Designing a minibinder for an Fe/B12 periplasmic-binding domain-containing protein

The starting design is a helical, 71-residue minibinder. It lies against an Fe/B12 periplasmic-binding domain-containing protein from a Synergistaceae bacterium, possibly just one domain of that protein. All structures and binding effects here are predicted by computation, not measured.

Target sequence: MKVFVVAGADFSTCAADSWGARLIGSTGARVMTDAGGTKIKDFPWYIFYGPQKLASEGKDAEVIITLRNIRRGVVSVSKEEIIKDLRFKDIPAVKNGMVWEMDEFDLMLPSIVRLDSSLLKCWQLIGNKAK

Starting design: SSLKERFGRAIVKLLKENKDQVLQYLKILKMSPKDIKEVKRKIDNVKSAKEAREIKEEVRKKIKNEEDKIN

A model of the two together, with the target as the first chain:
């Protein structure tokens, strides 16, 4: 299962070596990202990406997870905004309504305090793909 | 192995694989360099889910107010 993460209105995404990418990978899902992407200053678990690159290089995404309450101060994109965006109309996640919201804290912030709850939420939400 | 055992192994693996980002986040939460060094040592030596939970509780006590401020 191919998963893309939208980390705000700038359409940044998780870095390939990020906590969030590894949490998603632990379910057996494939996180769609760019290992050569430029990391965001002070938030190295994110890279710059952009909506045009999502529409072209992320076109095979089967699930899109959009983050709420992003602590670095960018405005979130709701699942409704993604579903209505004509740039993404041909992405399987959008066509099939597989656009999910998660709090940034539950997926992307590398908090040891929340590790077990974050992992459990990923396993429950993304299913038993951890095989 | 059981689902609980697989979950516990995943916890330990993720903690070790992501040690540097975990420690960087603790710095953002204003944990002292001395305490961060001790957490690093404990992560390096963690062998079980029980030990990982013990580290979690120690960290929780030291940073609860700072993490609550940013959430």
């Amino acid at each position: 299962m191919k998963v893309f993460v939208v980390a705000g209105a700038d359409f940044s995404t998780c870095a390939a070596d990020s906590w969030g990418a590894r949490l998603i990978g632990s379910t057996g899902a494939r996180v769609m990202t760019d290992a050569g992407g430029t990391k965001i200053k002070d938030f190295p678990w994110y890279i710059f990406y952009g909506p045009q690159k999502l529409a072209s290089e992320g076109k095979d995404a089967e699930v899109i997870i959009t983050l709420r309450n992003i602590r670095r101060g960018v405005v979130s994109v709701s699942k409704e905004e993604i579903i209505k965006d004509l740039r993404f109309k041909d992405i399987p996640a959008v066509k099939n309504g597989m656009v999910w919201e998660m709090d940034e804290f539950d997926l992307m912030l590398p908090s040891i305090v929340r590790l077990d709850s974050s992992l459990l939420k990923c396993w429950q939400l993304i299913g038993n793909k951890a095989k | 192995s059981s689902l609980k055992e697989r979950f516990g192994r995943a916890i330990v693996k993720l903690l070790k694989e992501n040690k540097d980002q975990v420690l960087q986040y603790l710095k953002i939460l204003k944990m002292s360099p001395k305490d961060i060094k001790e957490v690093k040592r404990k992560i390096d030596n963690v062998k079980s889910a029980k030990e990982a939970r013990e580290i979690k509780e120690e960290v929780r006590k030291k940073i609860k107010n700072e993490e609550d401020k940013i959430n």

The binder's first helix runs across target W123, L119, L115, R22, W19 and P110. Its third helix meets target I112, V113 and D116, and its C-terminal end reaches target F105. Substitutions are always in the binder. Each trial alters the best design so far, called the parent sequence, and is discarded unless stated otherwise.

Trial 1. Problem: Y25 rests on target L109, P110 and S111, and I70 grazes target R71. Does changing Y to D at position 25 and I to V at position 70 improve, impair or maintain predicted binding? Solution: It is predicted to impair binding greatly. D25 reaches only P110, V70 has no steady contact, and several contacts elsewhere disappear. Losing the ring that covers this target loop is a plausible cause, though the substitutions are not tested separately.

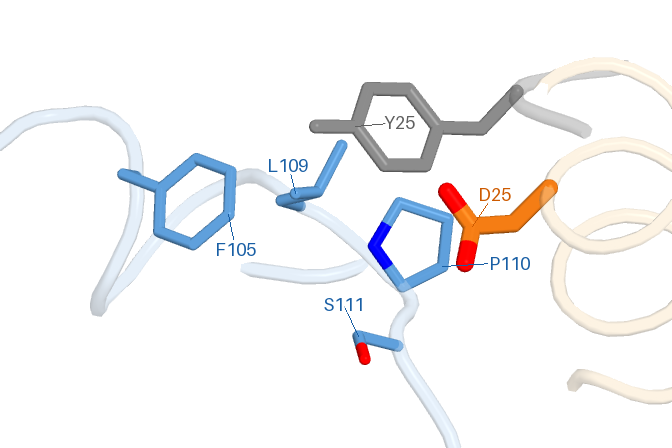
Y to D at position 25 near target L109, P110 and S111, with the old side chain gray, the new one orange and target residues blue. Dashes in these pictures mark polar contacts in a single prediction; the text follows the consensus of the predictions, so the two can differ.

Trial 2. Problem: R9 has no steady target contact, and R60 lies against target V113. With R to K at positions 9 and 60, how does the binder compare with the parent sequence? Solution: It probably matches the parent. K9 stays free and K60 still meets V113, so lysine seems an adequate stand-in at both sites.

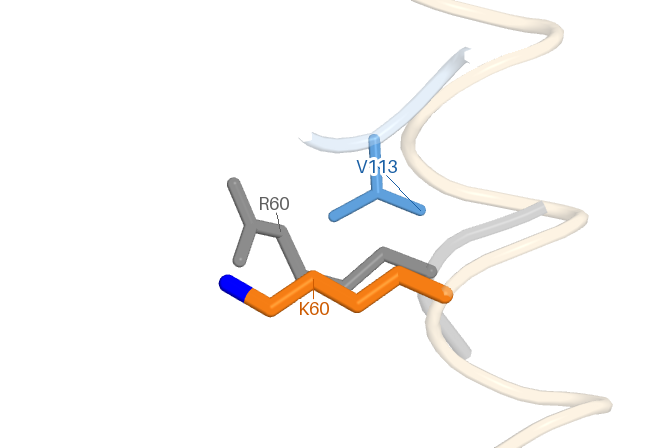
R to K at position 60, beside target V113.

Trial 3. Problem: L14 contacts target R22, L23, L115 and L119, and the backbone of E17 hydrogen-bonds to R22. Are L to I at position 14 and E to G at position 17 expected to leave the target bound more firmly? Solution: Yes, more firmly by prediction, and this becomes the parent sequence. I14 adds target W19, and G17 keeps the backbone bond, although binder N18 loses its bond to R22. Isoleucine may fit this hydrophobic patch better, but either substitution could be responsible.

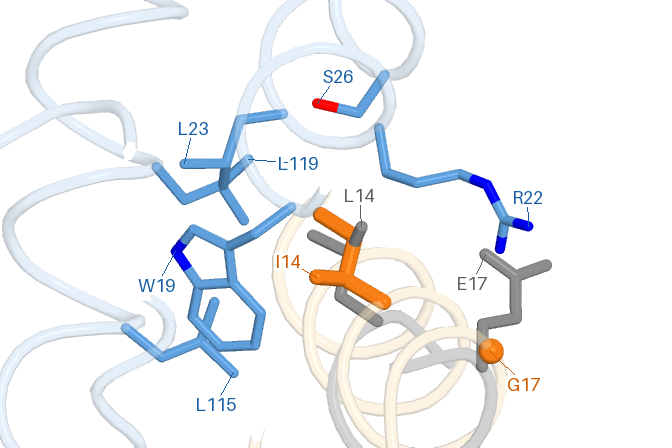
L to I at position 14 and E to G at position 17, near target W19, R22, L23, L115 and L119.

Trial 4. Problem: I11 sits on target L115, D116 and L119, and I55 on target I112. Does changing I to D at position 11 and I to V at position 55 improve, impair or maintain predicted binding? Solution: It is expected to impair binding severely, and the binder can no longer be placed reliably. Burying a carboxylate among leucines, next to another aspartate, is probably costly, though the smaller V55 may contribute.

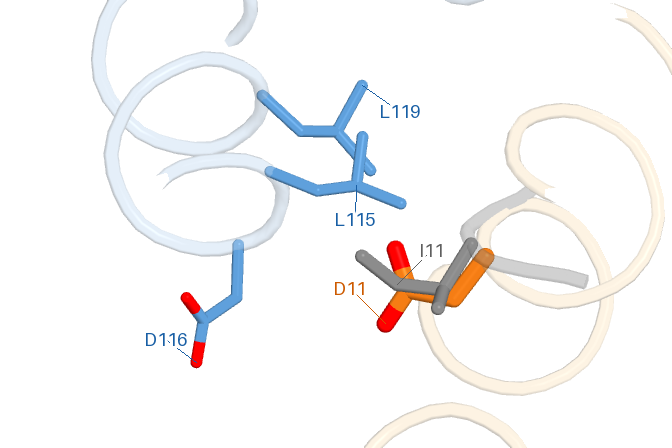
I to D at position 11, overlaid on the parent's pose near target L115, D116 and L119.

Trial 5. Problem: L3 touches target W123, and I11 touches target L115, D116 and L119. How does a binder with L to Y at position 3 and I to V at position 11 compare? Solution: It probably matches the parent sequence. Y3 keeps W123, V11 keeps only L115, and binder K56 loses its salt bridge to D116. Staying nonpolar at position 11 may matter more than reach.

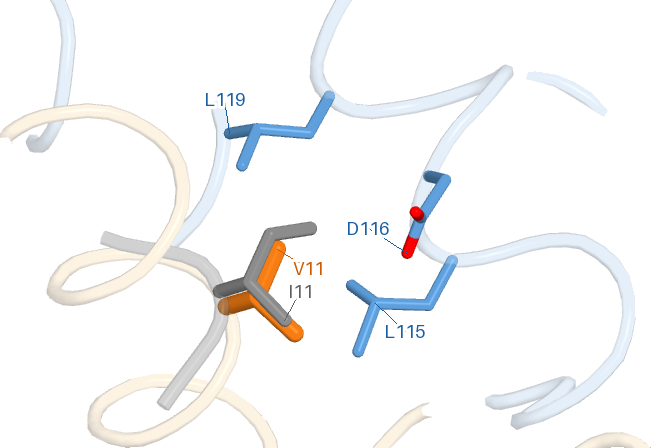
I to V at position 11, near target L115, D116 and L119.

Trial 6. Problem: F7 spans target D116, L119, L120 and W123, while E67 lies on target F105 and hydrogen-bonds to target S111. Do F to D at position 7 and E to S at position 67 give a firmer modelled hold? Solution: No, the predicted hold is weaker. D7 retains only L119, and S67 just brushes F105. Both uncover hydrophobic surface, which may explain the decline.

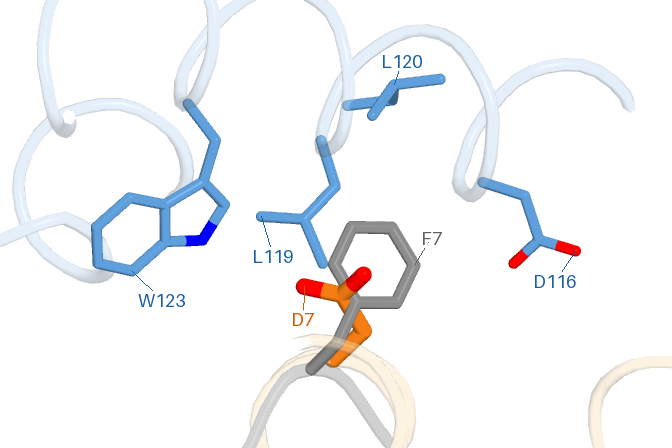
F to D at position 7, near target D116, L119, L120 and W123.

Trial 7. Problem: F7 covers target D116, L119, L120 and W123, and K56 touches target V113 and forms a salt bridge with D116. Does changing F to Y at position 7 and K to S at position 56 improve, impair or maintain predicted binding? Solution: It is predicted to maintain binding. Y7 keeps the hydrophobic contacts and adds hydrogen bonds, including to D116. S56 bonds to the backbone of target I112, and binder R53 now pairs with D116, perhaps compensating for the lost lysine.

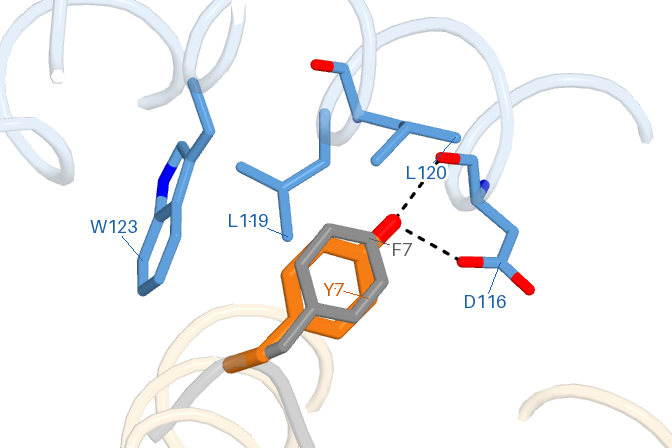
F to Y at position 7, near target D116, L119, L120 and W123.

Trial 8. Problem: L15 rests on target I112, and K56 meets target V113 and D116. How does a binder with L to Y at position 15 and K to E at position 56 compare? Solution: It probably underperforms the parent sequence by a wide margin. Y15 extends to target L115, and E56 puts negative charge near D116, although binder R53 again pairs with that aspartate. Repulsion, crowding by the ring, or both could be at work.

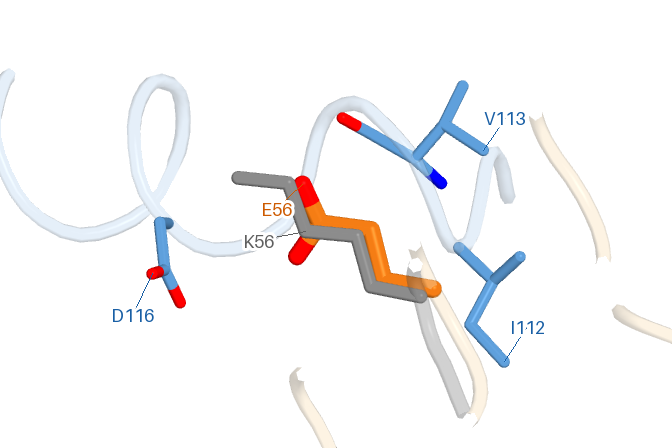
K to E at position 56, near target I112, V113 and D116.

Trial 9. Problem: I63 grazes target V113, and N71 lies on target F105. Are I to V at position 63 and N to M at position 71 expected to leave the target bound more firmly? Solution: No, about as firmly in the model. V63 still grazes V113, and M71 adds target R114. These peripheral sites appear tolerant.

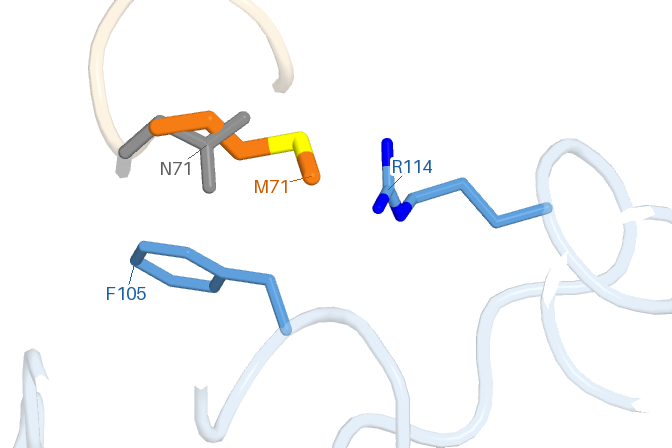
N to M at position 71, near target F105 and R114.

Trial 10. Problem: L15 contacts target I112, and E67 contacts target F105 and S111. Does changing L to F at position 15 and E to N at position 67 improve, impair or maintain predicted binding? Solution: It is expected to impair binding greatly. F15 adds target L115, but binder I55 loses I112, and N67 has no steady contact. The ring may disturb the packing around I112, while losing the contacts at position 67 may add to the cost.

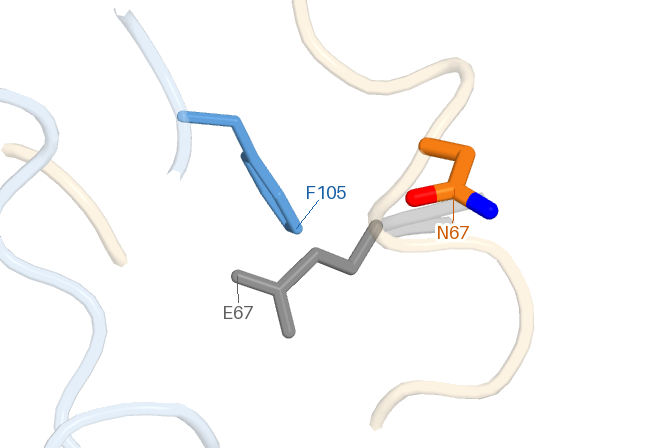
E to N at position 67 near target F105, with the parent overlaid on the new pose.

Trial 11. Problem: F7 lies across target D116, L119, L120 and W123, and A10 brushes L119 and W123. How does a binder with F to L at position 7 and A to G at position 10 compare? Solution: It probably underperforms the parent sequence. L7 keeps only L119, which G10 barely reaches. Leucine may be too small to replace the ring, and glycine may loosen the helix.

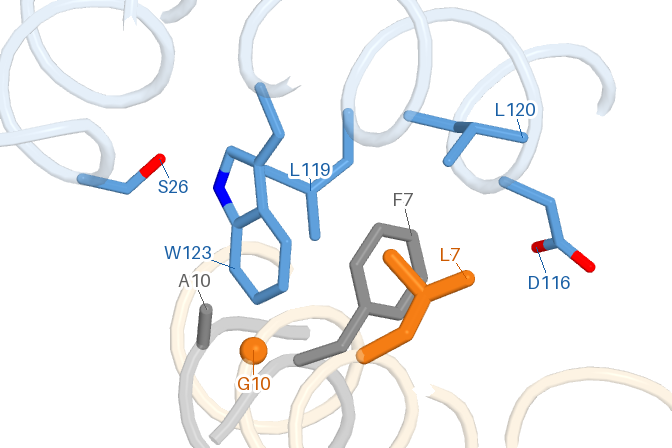
F to L at position 7 and A to G at position 10, near target D116, L119, L120 and W123.

Trial 12. Problem: L15 meets target I112, and E67 meets target F105 and S111. Do L to V at position 15 and E to Y at position 67 give a firmer modelled hold? Solution: No, the predicted hold is much the same. V15 stays on I112, and Y67 stays on F105 without bonding to S111. A smaller aliphatic residue seems acceptable at position 15, and that hydrogen bond seems dispensable.

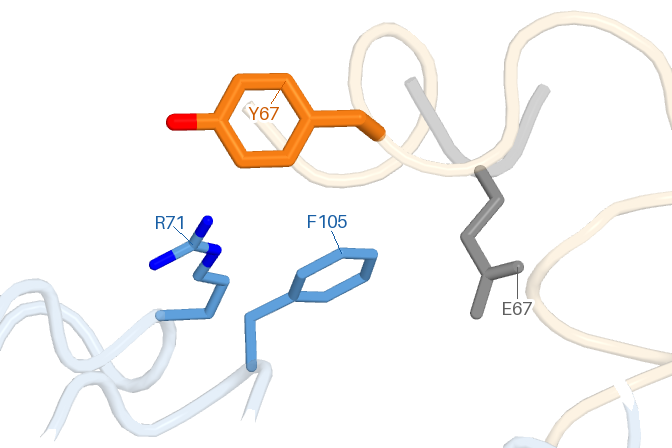
E to Y at position 67 near target R71 and F105, with the parent overlaid on the new pose.

Trial 13. Problem: F7 contacts target D116, L119, L120 and W123, and L15 contacts target I112. Does changing F to I at position 7 and L to N at position 15 improve, impair or maintain predicted binding? Solution: It is predicted to impair binding sharply. I7 keeps only W123, and N15 sets a polar amide against I112. Both plausibly weaken the hydrophobic center of the interface.

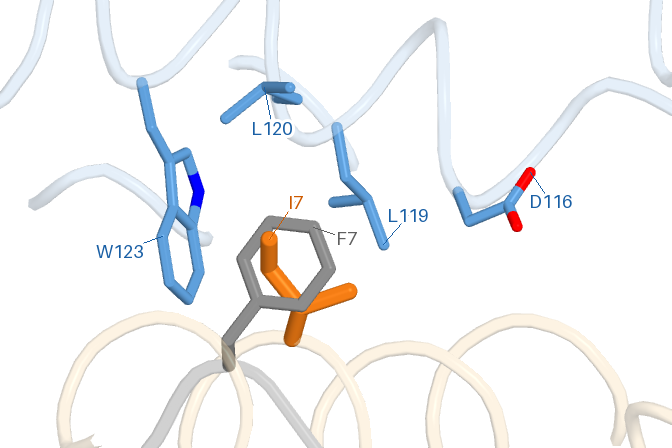
F to I at position 7, near target D116, L119, L120 and W123.

Trial 14. Problem: N18 lies against target W19 and R22, while Q21 touches target P110 and hydrogen-bonds to the backbone of target D17 and W19. How does a binder with N to D at position 18 and Q to I at position 21 compare? Solution: It probably underperforms the parent sequence. D18 gains a salt bridge to R22, but I21 keeps only P110, and binder G17 loses its bond to R22. The new charge pair may not repay the disruption around it.

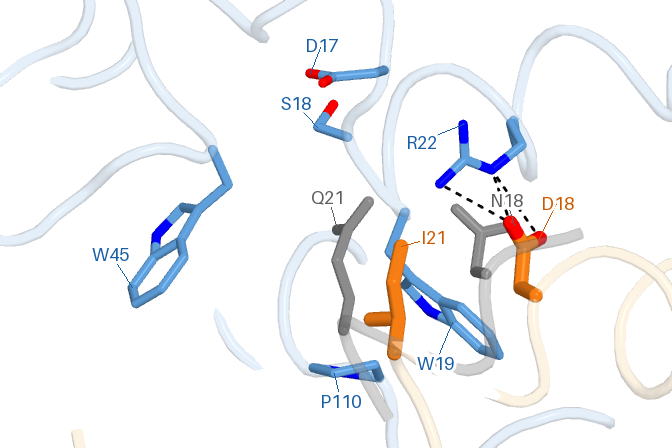
N to D at position 18 and Q to I at position 21, near target D17, W19, R22 and P110.

Trial 15. Problem: L15 touches target I112, and N18 touches target W19 and R22. Are L to F at position 15 and N to M at position 18 expected to leave the target bound more firmly? Solution: No, far less firmly by prediction. M18 keeps both neighbors and F15 adds target L115, but binder I55 again loses I112 and binder I14 loses R22. Every variant with a ring at position 15 fares poorly, suggesting crowding, though each carries a second substitution.

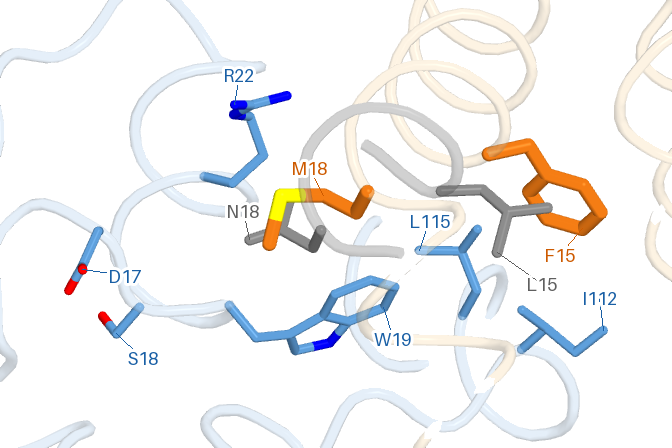
L to F at position 15 and N to M at position 18, near target W19, R22, I112 and L115.

Trial 16. Problem: Q21 touches target P110 and bonds to the backbone of target D17 and W19, and I70 now rests on target R71. Does changing Q to D at position 21 and I to V at position 70 improve, impair or maintain predicted binding? Solution: It is predicted to improve binding, and this becomes the parent sequence. D21 gives up those bonds and lies against target W45 and P110, while V70 meets target F105. Binder N18 gains hydrogen bonds to target R22 and the D17 backbone, and binder Q24 to the backbone of target D42. The gain may come from this wider rearrangement, with neither substitution isolated.

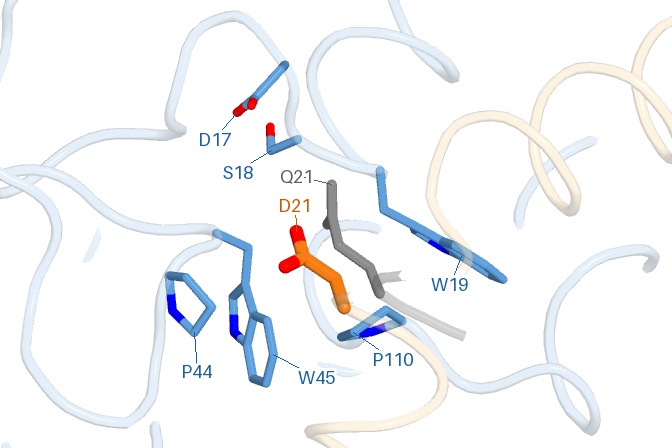
Q to D at position 21, near target D17, W19, W45 and P110.

Trial 17. Problem: A10 grazes target L119 and W123, while N18 touches target W19 and hydrogen-bonds to target R22 and the D17 backbone. How does a binder with A to S at position 10 and N to D at position 18 compare? Solution: It probably falls far below the parent sequence. S10 grazes only L119. D18 forms a salt bridge with R22 and bonds to the backbone of W19 instead of D17. These contacts do not explain so large a drop, though partly burying a charge could be costly.

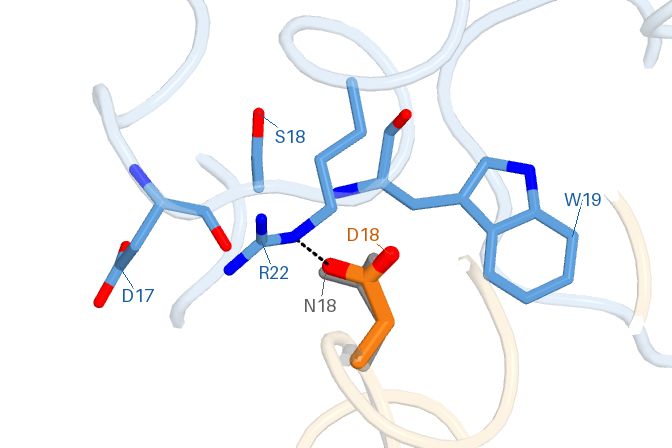
N to D at position 18, near target D17, S18, W19 and R22.

Trial 18. Problem: S48 has no steady target contact, and R60 lies on target V113. Do S to T at position 48 and R to K at position 60 give a firmer modelled hold? Solution: No, an equally firm hold is expected. T48 stays free and K60 keeps V113, presumably through a hydrocarbon stem like arginine's.

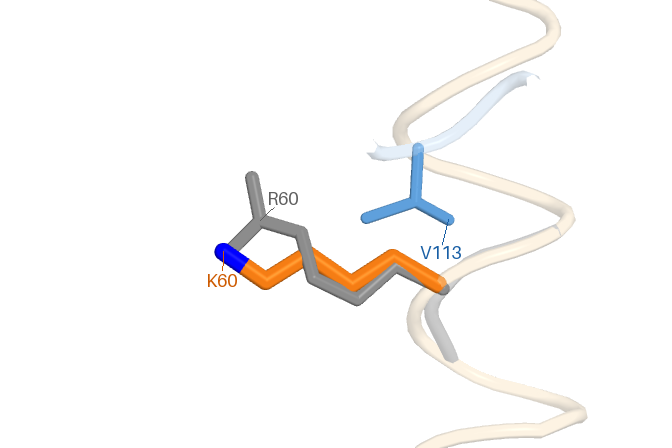
R to K at position 60, beside target V113.

Trial 19. Problem: Neither V46 nor K69 steadily touches the target. Does changing V to L at position 46 and K to D at position 69 improve, impair or maintain predicted binding? Solution: It is expected to maintain binding. Neither new residue makes steady contact, which is probably why even a charge reversal passes unnoticed.

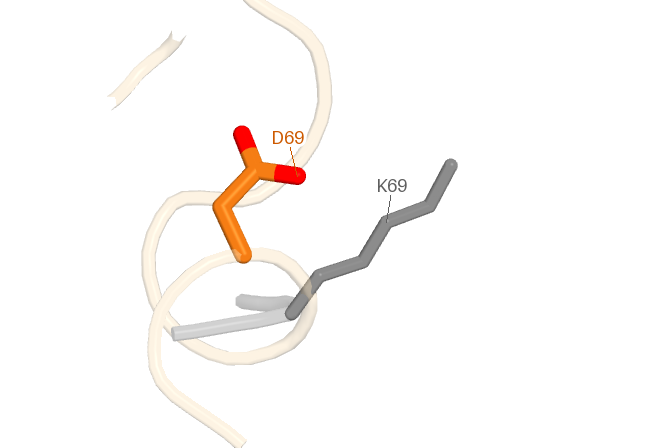
K to D at position 69, with no target residue close enough to draw.

The best design comes from trial 16. It carries L to I at position 14, E to G at position 17, Q to D at position 21 and I to V at position 70. Its interface is modelled with confidence, and it is predicted to bind far better than the starting design.

Final design: SSLKERFGRAIVKILKGNKDDVLQYLKILKMSPKDIKEVKRKIDNVKSAKEAREIKEEVRKKIKNEEDKVN

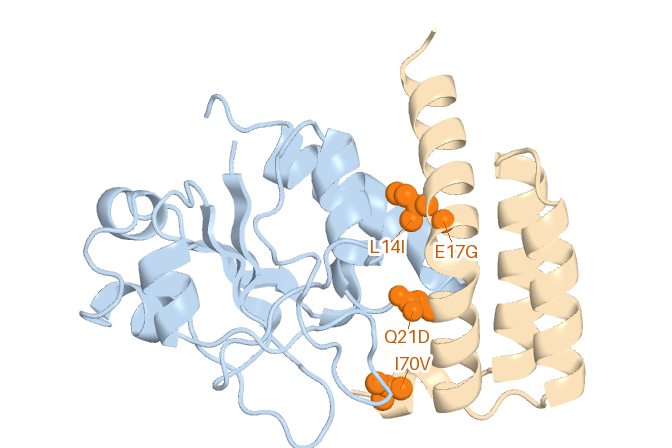
The final complex, with the target pale blue, the binder pale orange and side chains that differ from the start as orange spheres.

The predictions favor a hydrophobic face on the binder's first helix, though paired substitutions make each preference an inference. They favor F or Y at position 7 over target L119, L120 and W123, I or V at 11 against target L115, I at 14 reaching target W19, and L or V at 15 on target I112. Along the target's loops, the favored design has N18 bonding to target R22, D21 beside target W45 and P110, and a ring at 25 over target L109 to S111. Binder I55, V59 and R or K at 60 cover target I112 and V113, while E or Y at 67, together with V70, meets target F105.

The predictions disfavor acids at binder positions 7, 11 and 56, all near target D116, and aspartate at 18 or 25. They also disfavor losing the ring at 7, placing a ring or an amide at 15, and shortening 67 until it loses hold of target F105.